A loop glutamate, three residues before an arginine on a helix, marks this site on the metal binding domain of Ada from Fulvimarina. The binder was an antibody Fv. Nothing here was made or assayed: every structure and binding effect is a prediction.

Target: MPLQNRVTPEGDFVAHPSRSGLFMGNRGILHDETKQLGSARWRHKHWIICRLVFAGRQREMMSKGAYTELFFLDEAVALAAGHRPCAECRREAFKAFQAAFAGPGKEPMSAKAMDDALHRMRIDKRTKAPSRAGLAAETLPDGAFIRMENESWLILGKNRLRYRPSGYDKTEPRPSGLVPVLTPLPSLAALRNGYRPVLHESATRLSG

Starting design: VH: EVQLQQSGAELVKAGASVKLSCPASGLTSLALQAHWVKQRPEQGLEWIGRIIPRAGDTKFDPKFQGKATITADTSSNTAYLQLSSLTSEDTAVYYCARRTPFSGDYWGQGTTLTVSS VL: DIQMTQSSSSFSVSLGDRVTITCKATEDLDEVLAWYQQKPGSAPRLLISGADELETGVPSRFSGSGSGKDYTLSITSLQTEDVATYYCQQLFDGYSTFGGGTKLEIK

Modelled complex:
């Protein structure tokens, strides 16, 4: 049975057999000795996007006393879920994100300060603070995720692409008007300032 | 209960080569990098390099480029450090360590290498 | 190449002291810094990762702080078993560098 460790753009943890995800992350130890998740969805504030460094991995995950491995289809999904590039294994991406996060002409924030800022925006998606009335879809940067028609959609150029754990499977025109935005506002700002998230190959195939 | 049981002490003549081993037991995640660290008598820690065992990918401190070779055998979960053209400067304790950004790390007990003239 | 400098090679300390050990890097480490304890004849022991994350089993009297190029390890009430040599370490993209070490000695 697949473990409940695939993370959606809405931040939900789902069980899915797909192994097409490009990145992994960590929010602490969230499982018990039987590999079942409790109610907590984080134990620390350093939500990172790390390179998958393993191929042919044994299926020994969620080990006792080890962090719960979280998997993302691509970096845009990970950003929507509140994660940011790992400073250790992805330093070039981290520095690019850090600069984009601060904005043009501003001093970069420390990793801890960025994590604190992200945490204030990512842990209560129901307050709708950054999207009290939504944001105009025509103004969203590439790589943003929105919710529409009870689905999660990646904004890319003139299109929106429907998210599935195994890849993007549908293209529609970019909508107009106010839409709920899943990507936290600080990460949305980084995308506007030129951060280019790594996308799953299905997004490239579908874009036109 | 992860254990890294390094090979025993070595006495080797200058000019020769040596291969040190670091088998690991009790590991439940195979994403761990294997690192090698040198410590000369009464001196600090010097990072030699590391390997990602399943990918075979290695990186070295430039000081050890050409001196050290790091390999791994995934079937035995063992990392190896080979040192060539040994000199008295290679006399040291050599530690192996296993690490990933998502877990704590694990260290072996160290292997003492003595290079004789 | 990143160089790591610990400001003192040794400290004379007394039991119960608050001890502060510093580590300075030549580049911003983005809090990717670890602290290790090493006792004579033993392998290093990881105390702190990510500049301030205490490892499981490490006493709460240890703490880490810092950002940018400057990092600190603190012991709030020195115990006998804390007499050791302490190293900082950075790890970027699979490369690593250790500081020169700071040895604590009882007065």

Binder residues are marked VH or VL and numbered sequentially along each chain; unmarked residues are the target's. Initially that glutamate, E88, formed a salt bridge with VH R99, while acidic CDR-L1 faced the helical R91 and K95.

## Round 1

With VH R54->A, VH F102->Y and VL F92->L, predicted association improved. In CDR-H3, VH F102 had lain against M24, N26, I48 and Y67, among others; tyrosine settled against H46, I48 and C86, where its hydroxyl may suit the partly polar surroundings. VH A54 kept only light contact around F54, and VL L92 still met R91. No change was isolated, and all three entered the working design.

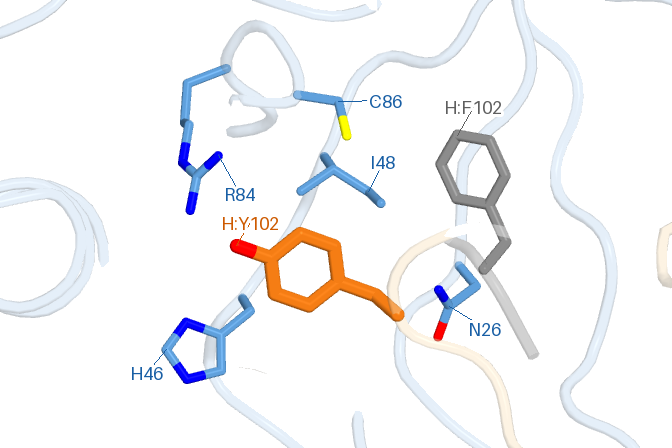
VH F102->Y near H46, I48 and C86, with the old binder overlaid on the new pose, the old side chain gray, the new orange and target residues blue. Throughout, dashed lines are the polar contacts of just the one model drawn; the text counts only contacts that most of the models share.

## Round 2

VH I52->R, VL D30->Y and VL D93->I greatly weakened the predicted interaction, leaving no reliable pose. VL D30 had formed salt bridges with R91 and K95, and VL D93, in CDR-L3, with R91. Removing both charges probably outweighed replacing VH I52, which had only brushed V53.

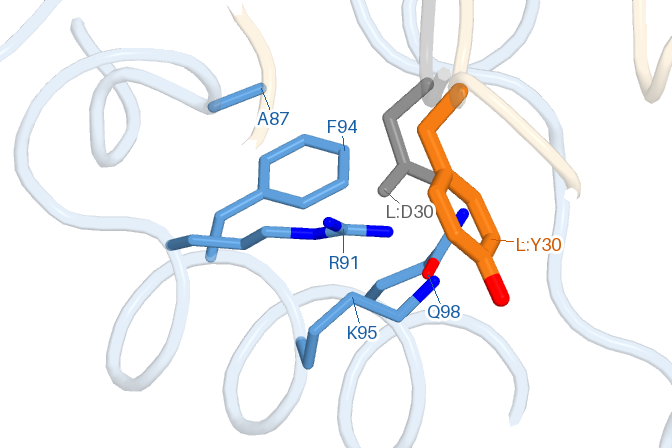
VL D30->Y near R91, F94 and K95, overlaid on the earlier pose.

## Round 3

After VH P53->L, VH Y102->F and VL E53->D, modelled binding worsened. Phenylalanine kept I48 but lost H46 and C86, suggesting that the hydroxyl helped seat the ring. VL D53, in CDR-L2, hydrogen-bonded to H46, while VH position 53 had no stable contact with either side chain.

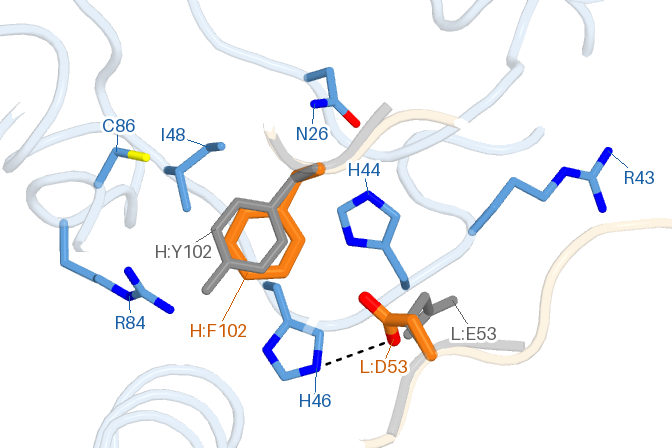
VH Y102->F and VL E53->D near H44, H46, I48 and C86.

## Round 4

Predicted affinity decreased for the variant with VH S29->N, VH Y102->W and VL E53->D. Tryptophan also kept only I48, perhaps being too bulky for tyrosine's place. In CDR-H1, VH N29 reached F54 but lost serine's backbone hydrogen bond with E60. VL D53 still touched H46.

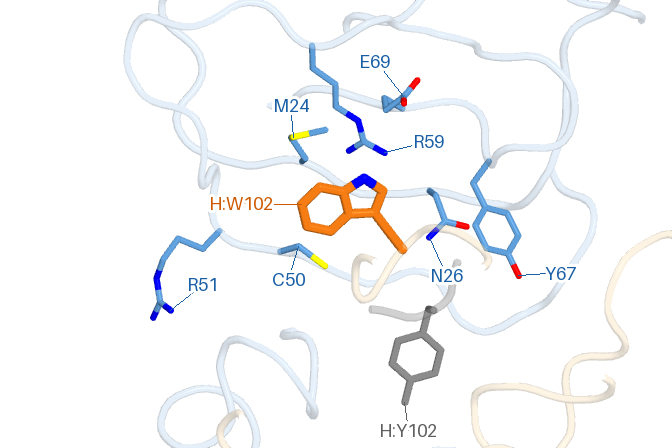
VH Y102->W with M24, N26, C50 and Y67.

## Round 5

With VH L27->Y, VH Y106->L and VL E31->N, predicted association deteriorated sharply, and the binder could not be placed confidently. Both VH residues had been marginal, whereas VL E31 had hydrogen-bonded to the backbone of A111 and K112. A shorter, neutral side chain may hold that helix poorly.

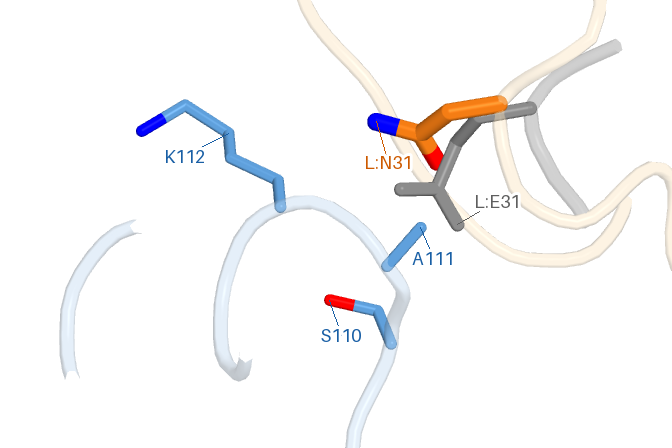
VL E31->N near S110, A111 and K112.

## Round 6

VH L32->V, VH A54->P and VH R98->N weakened the modelled interaction. VH P54 rested against F54, VH V32 grazed V53 and F54, and VH position 98 still had no steady contact. The contacts do not explain the loss; altered loop shape might.

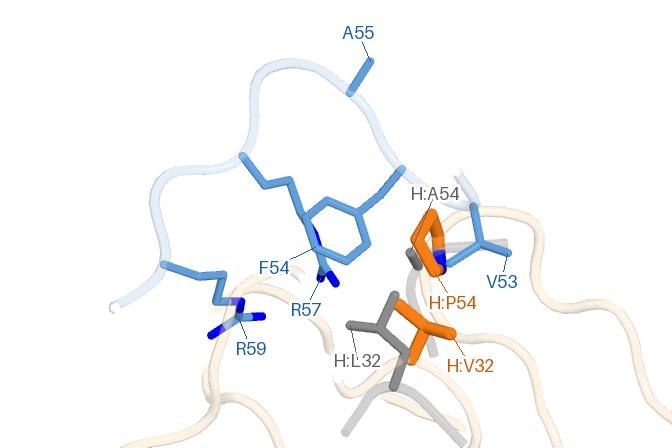
VH A54->P and VH L32->V near V53, F54 and A55.

## Round 7

Following VH T28->H, VL E53->L and VL L92->E, computed binding worsened. VH H28 pressed more closely against R59, E60 and S63, but VL L53 lost H46. VL E92 only grazed R91, and neighboring VL D93 lost its packing there. Another acid may have been unwelcome so near E88.

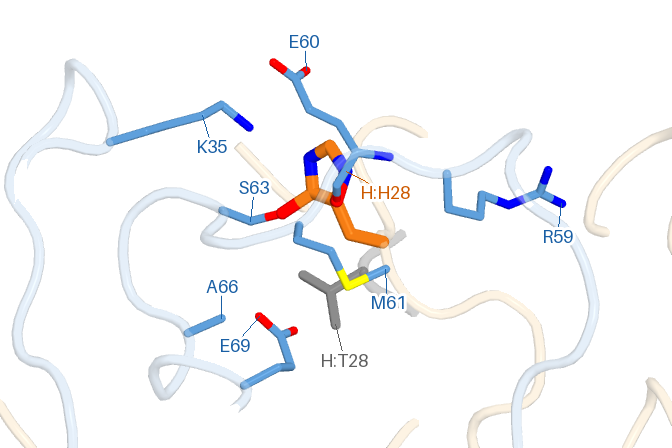
VH T28->H near R59, E60 and S63.

## Round 8

Expected affinity fell steeply with VH L27->N, VH Y102->I and VL D30->W, and no dependable pose emerged. The variant gave up both the ring beside H46 and I48 and the charge facing R91 and K95. Either loss could have mattered more than the faint contact of VH L27 with E60.

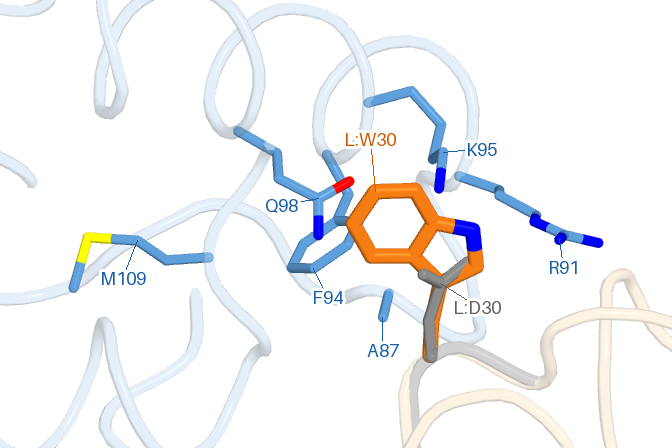
VL D30->W near R91, F94 and K95, overlaid on the earlier pose.

## Round 9

With VH S29->K, VH A54->R and VH Y106->F, predicted association deteriorated. VH S29 had touched R59 and bonded to E60 through the backbone; lysine merely brushed Q58, possibly repelled by R59. VH R54 returned to F54 without a salt bridge, and VH F106 lost a faint contact with A66.

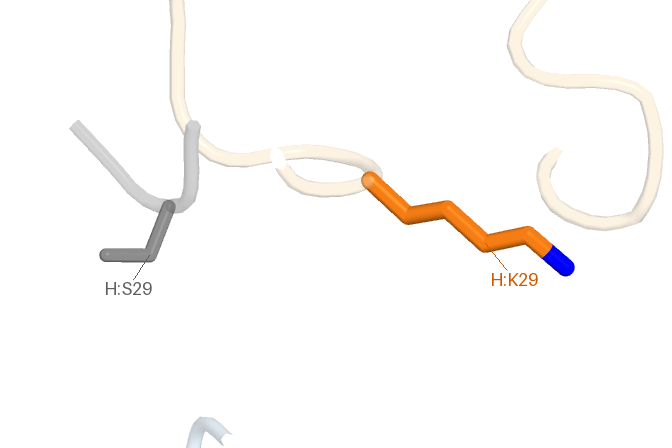
VH S29->K, with the old binder overlaid on the new pose and no target residue close enough to draw.

## Round 10

VH I52->E, VH R99->K and VL D93->I weakened the modelled interaction severely, leaving the pose uncertain. VH R99 and VL D93 had both held E88, by salt bridge and backbone hydrogen bond respectively. Lysine keeps the charge but lacks arginine's paired hydrogen-bonding geometry, and isoleucine cannot bridge to R91.

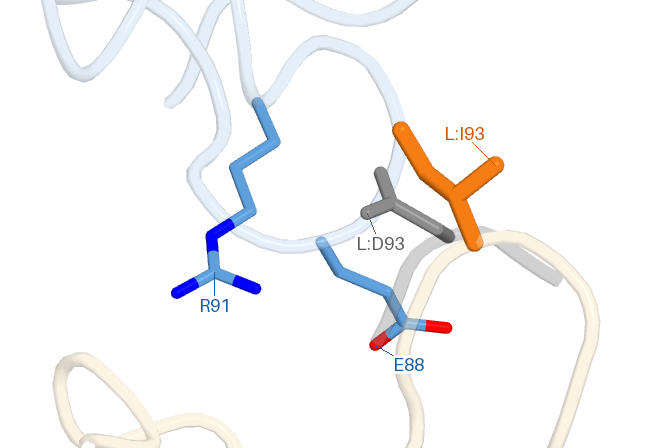
VL D93->I near E88 and R91, overlaid on the earlier pose.

## Round 11

After VH A54->R, VL D30->E and VL E31->Y, predicted binding became far worse, with no trustworthy placement. VL position 30 stayed acidic, so either its length mattered at R91 and K95, or the damage came from elsewhere, plausibly from losing the glutamate at A111 and K112.

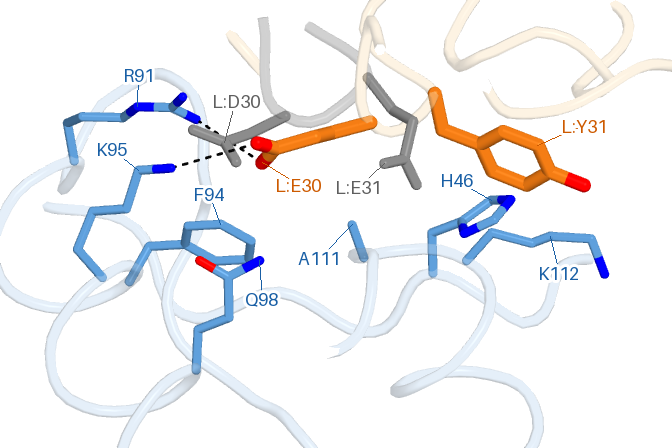
VL D30->E and VL E31->Y with R91, K95, A111 and K112.

## Round 12

The computed affinity of the variant with VH A54->K, VL E53->D and VL L91->H decreased. VL D53 hydrogen-bonded to H46, and VL H91 kept leucine's contact with E88. VH K54 leaned on F54, where a long cation may be a poor fit, while VH P101 lost C86.

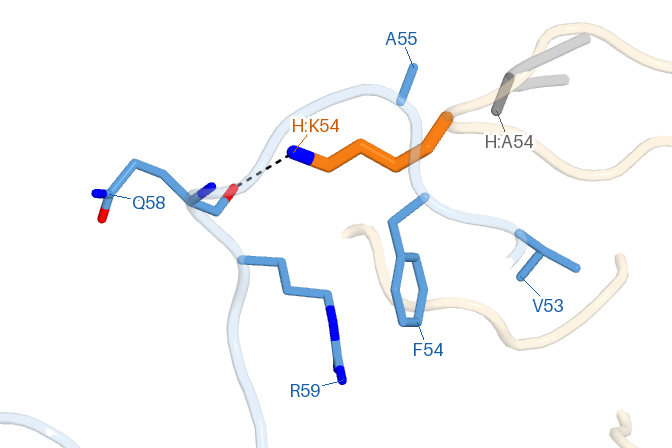
VH A54->K near V53, F54 and A55.

## Round 13

With VH A31->T, VL E53->D and VL L91->H, predicted association improved. The VL pair made the same contacts as in round 12, pointing to VH T31, the retained VH A54, or both. VH A31 had only grazed R59; threonine, offering both a methyl and a hydroxyl, nestled against M24 and V53 and hydrogen-bonded to Y67 and E69. Neighboring VH L32 gained A66 and Y67. All three changes joined the working design.

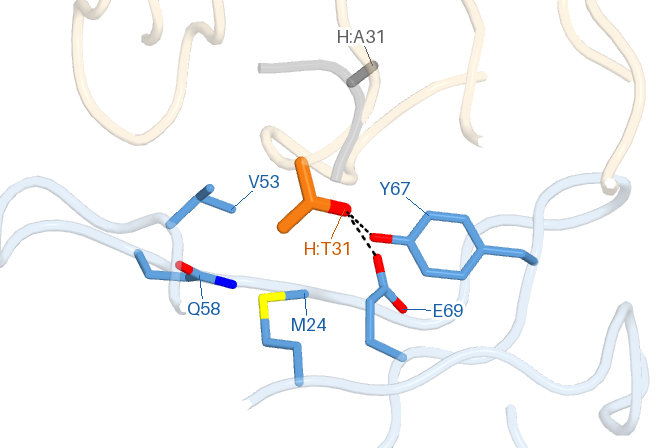
VH A31->T among M24, V53, Y67 and E69.

## Round 14

VH A55->S, VH T100->D and VH G104->P strengthened the modelled interaction. VH S55, formerly just brushing A55, made a backbone hydrogen bond with V53. VH D100 added a hydrogen bond to threonine's contact with Y67, whose hydroxyl suits a carboxylate. VH P104 only skimmed I29 and G65 but may have stiffened CDR-H3, where VH Y102 gained a backbone bond to N26. VH T31 lost M24. The three were carried forward together.

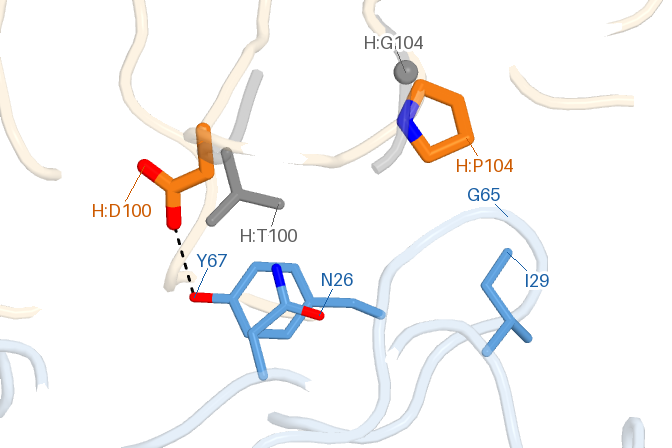
VH T100->D and VH G104->P near N26, I29, G65 and Y67.

## Round 15

Following VH Y106->T, VL L92->H and VL D93->G, computed binding worsened drastically, and no pose was credible. VH Y106 had by then bonded to the G65 backbone, and both VL residues had met R91. Glycine removed the salt bridge and may have loosened the backbone that held E88.

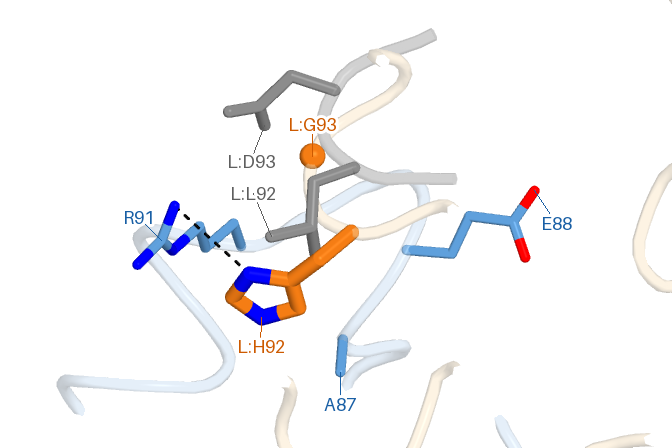
VL L92->H and VL D93->G near A87, E88 and R91.

## Round 16

Predicted affinity decreased with VH L27->E, VH T28->S and VH T31->G. The first two positions stayed peripheral. Glycine lost threonine's contacts with V53, F54 and E69, and nearby VH S29, VH L32 and VH Q33 each lost a contact, suggesting that threonine had anchored CDR-H1.

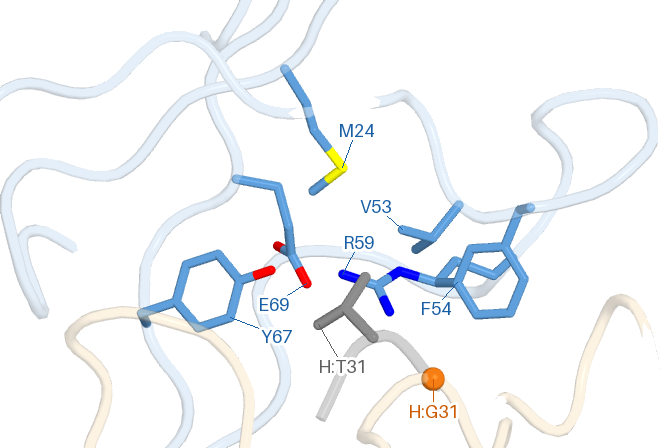
VH T31->G with V53, F54, Y67 and E69.

## What the target wants

The best design came from round 14, combining the changes of rounds 1, 13 and 14. It had a confidently modelled interface and was predicted to bind far better than the start.

Final design: VH: EVQLQQSGAELVKAGASVKLSCPASGLTSLTLQAHWVKQRPEQGLEWIGRIIPASGDTKFDPKFQGKATITADTSSNTAYLQLSSLTSEDTAVYYCARRDPYSPDYWGQGTTLTVSS VL: DIQMTQSSSSFSVSLGDRVTITCKATEDLDEVLAWYQQKPGSAPRLLISGADDLETGVPSRFSGSGSGKDYTLSITSLQTEDVATYYCQQHLDGYSTFGGGTKLEIK

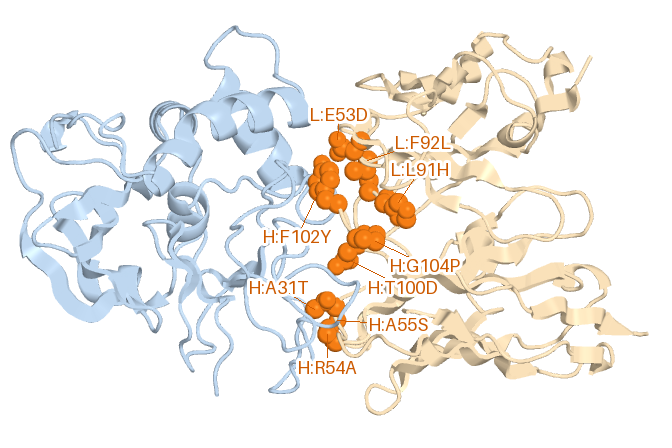
The final complex, with the target pale blue, the binder pale orange and side chains that differ from the start as orange spheres.

The predictions favor acids at VL D30 and VL D93 for R91 and K95, and at VL E31 for the A111 and K112 backbone. Every round that lost its pose changed one of these three, though never alone. They also favor keeping VH R99 opposite E88.

Elsewhere they favor well-fitted polar groups: tyrosine at VH 102, lying against H46 and I48 and finally hydrogen-bonding to R84; threonine at VH 31 for V53 and E69; aspartate at VH 100 for Y67; and an acid at VL 53 for H46. Small residues at VH 29, 54 and 55 appear to suit backbone pairing with the target's loops.

Since changes always came in threes, each preference is an inference. On that evidence, avoid stripping the VL acids, placing long cations at VH 29 or 54, or trading VH Y102 for a purely hydrophobic or larger side chain.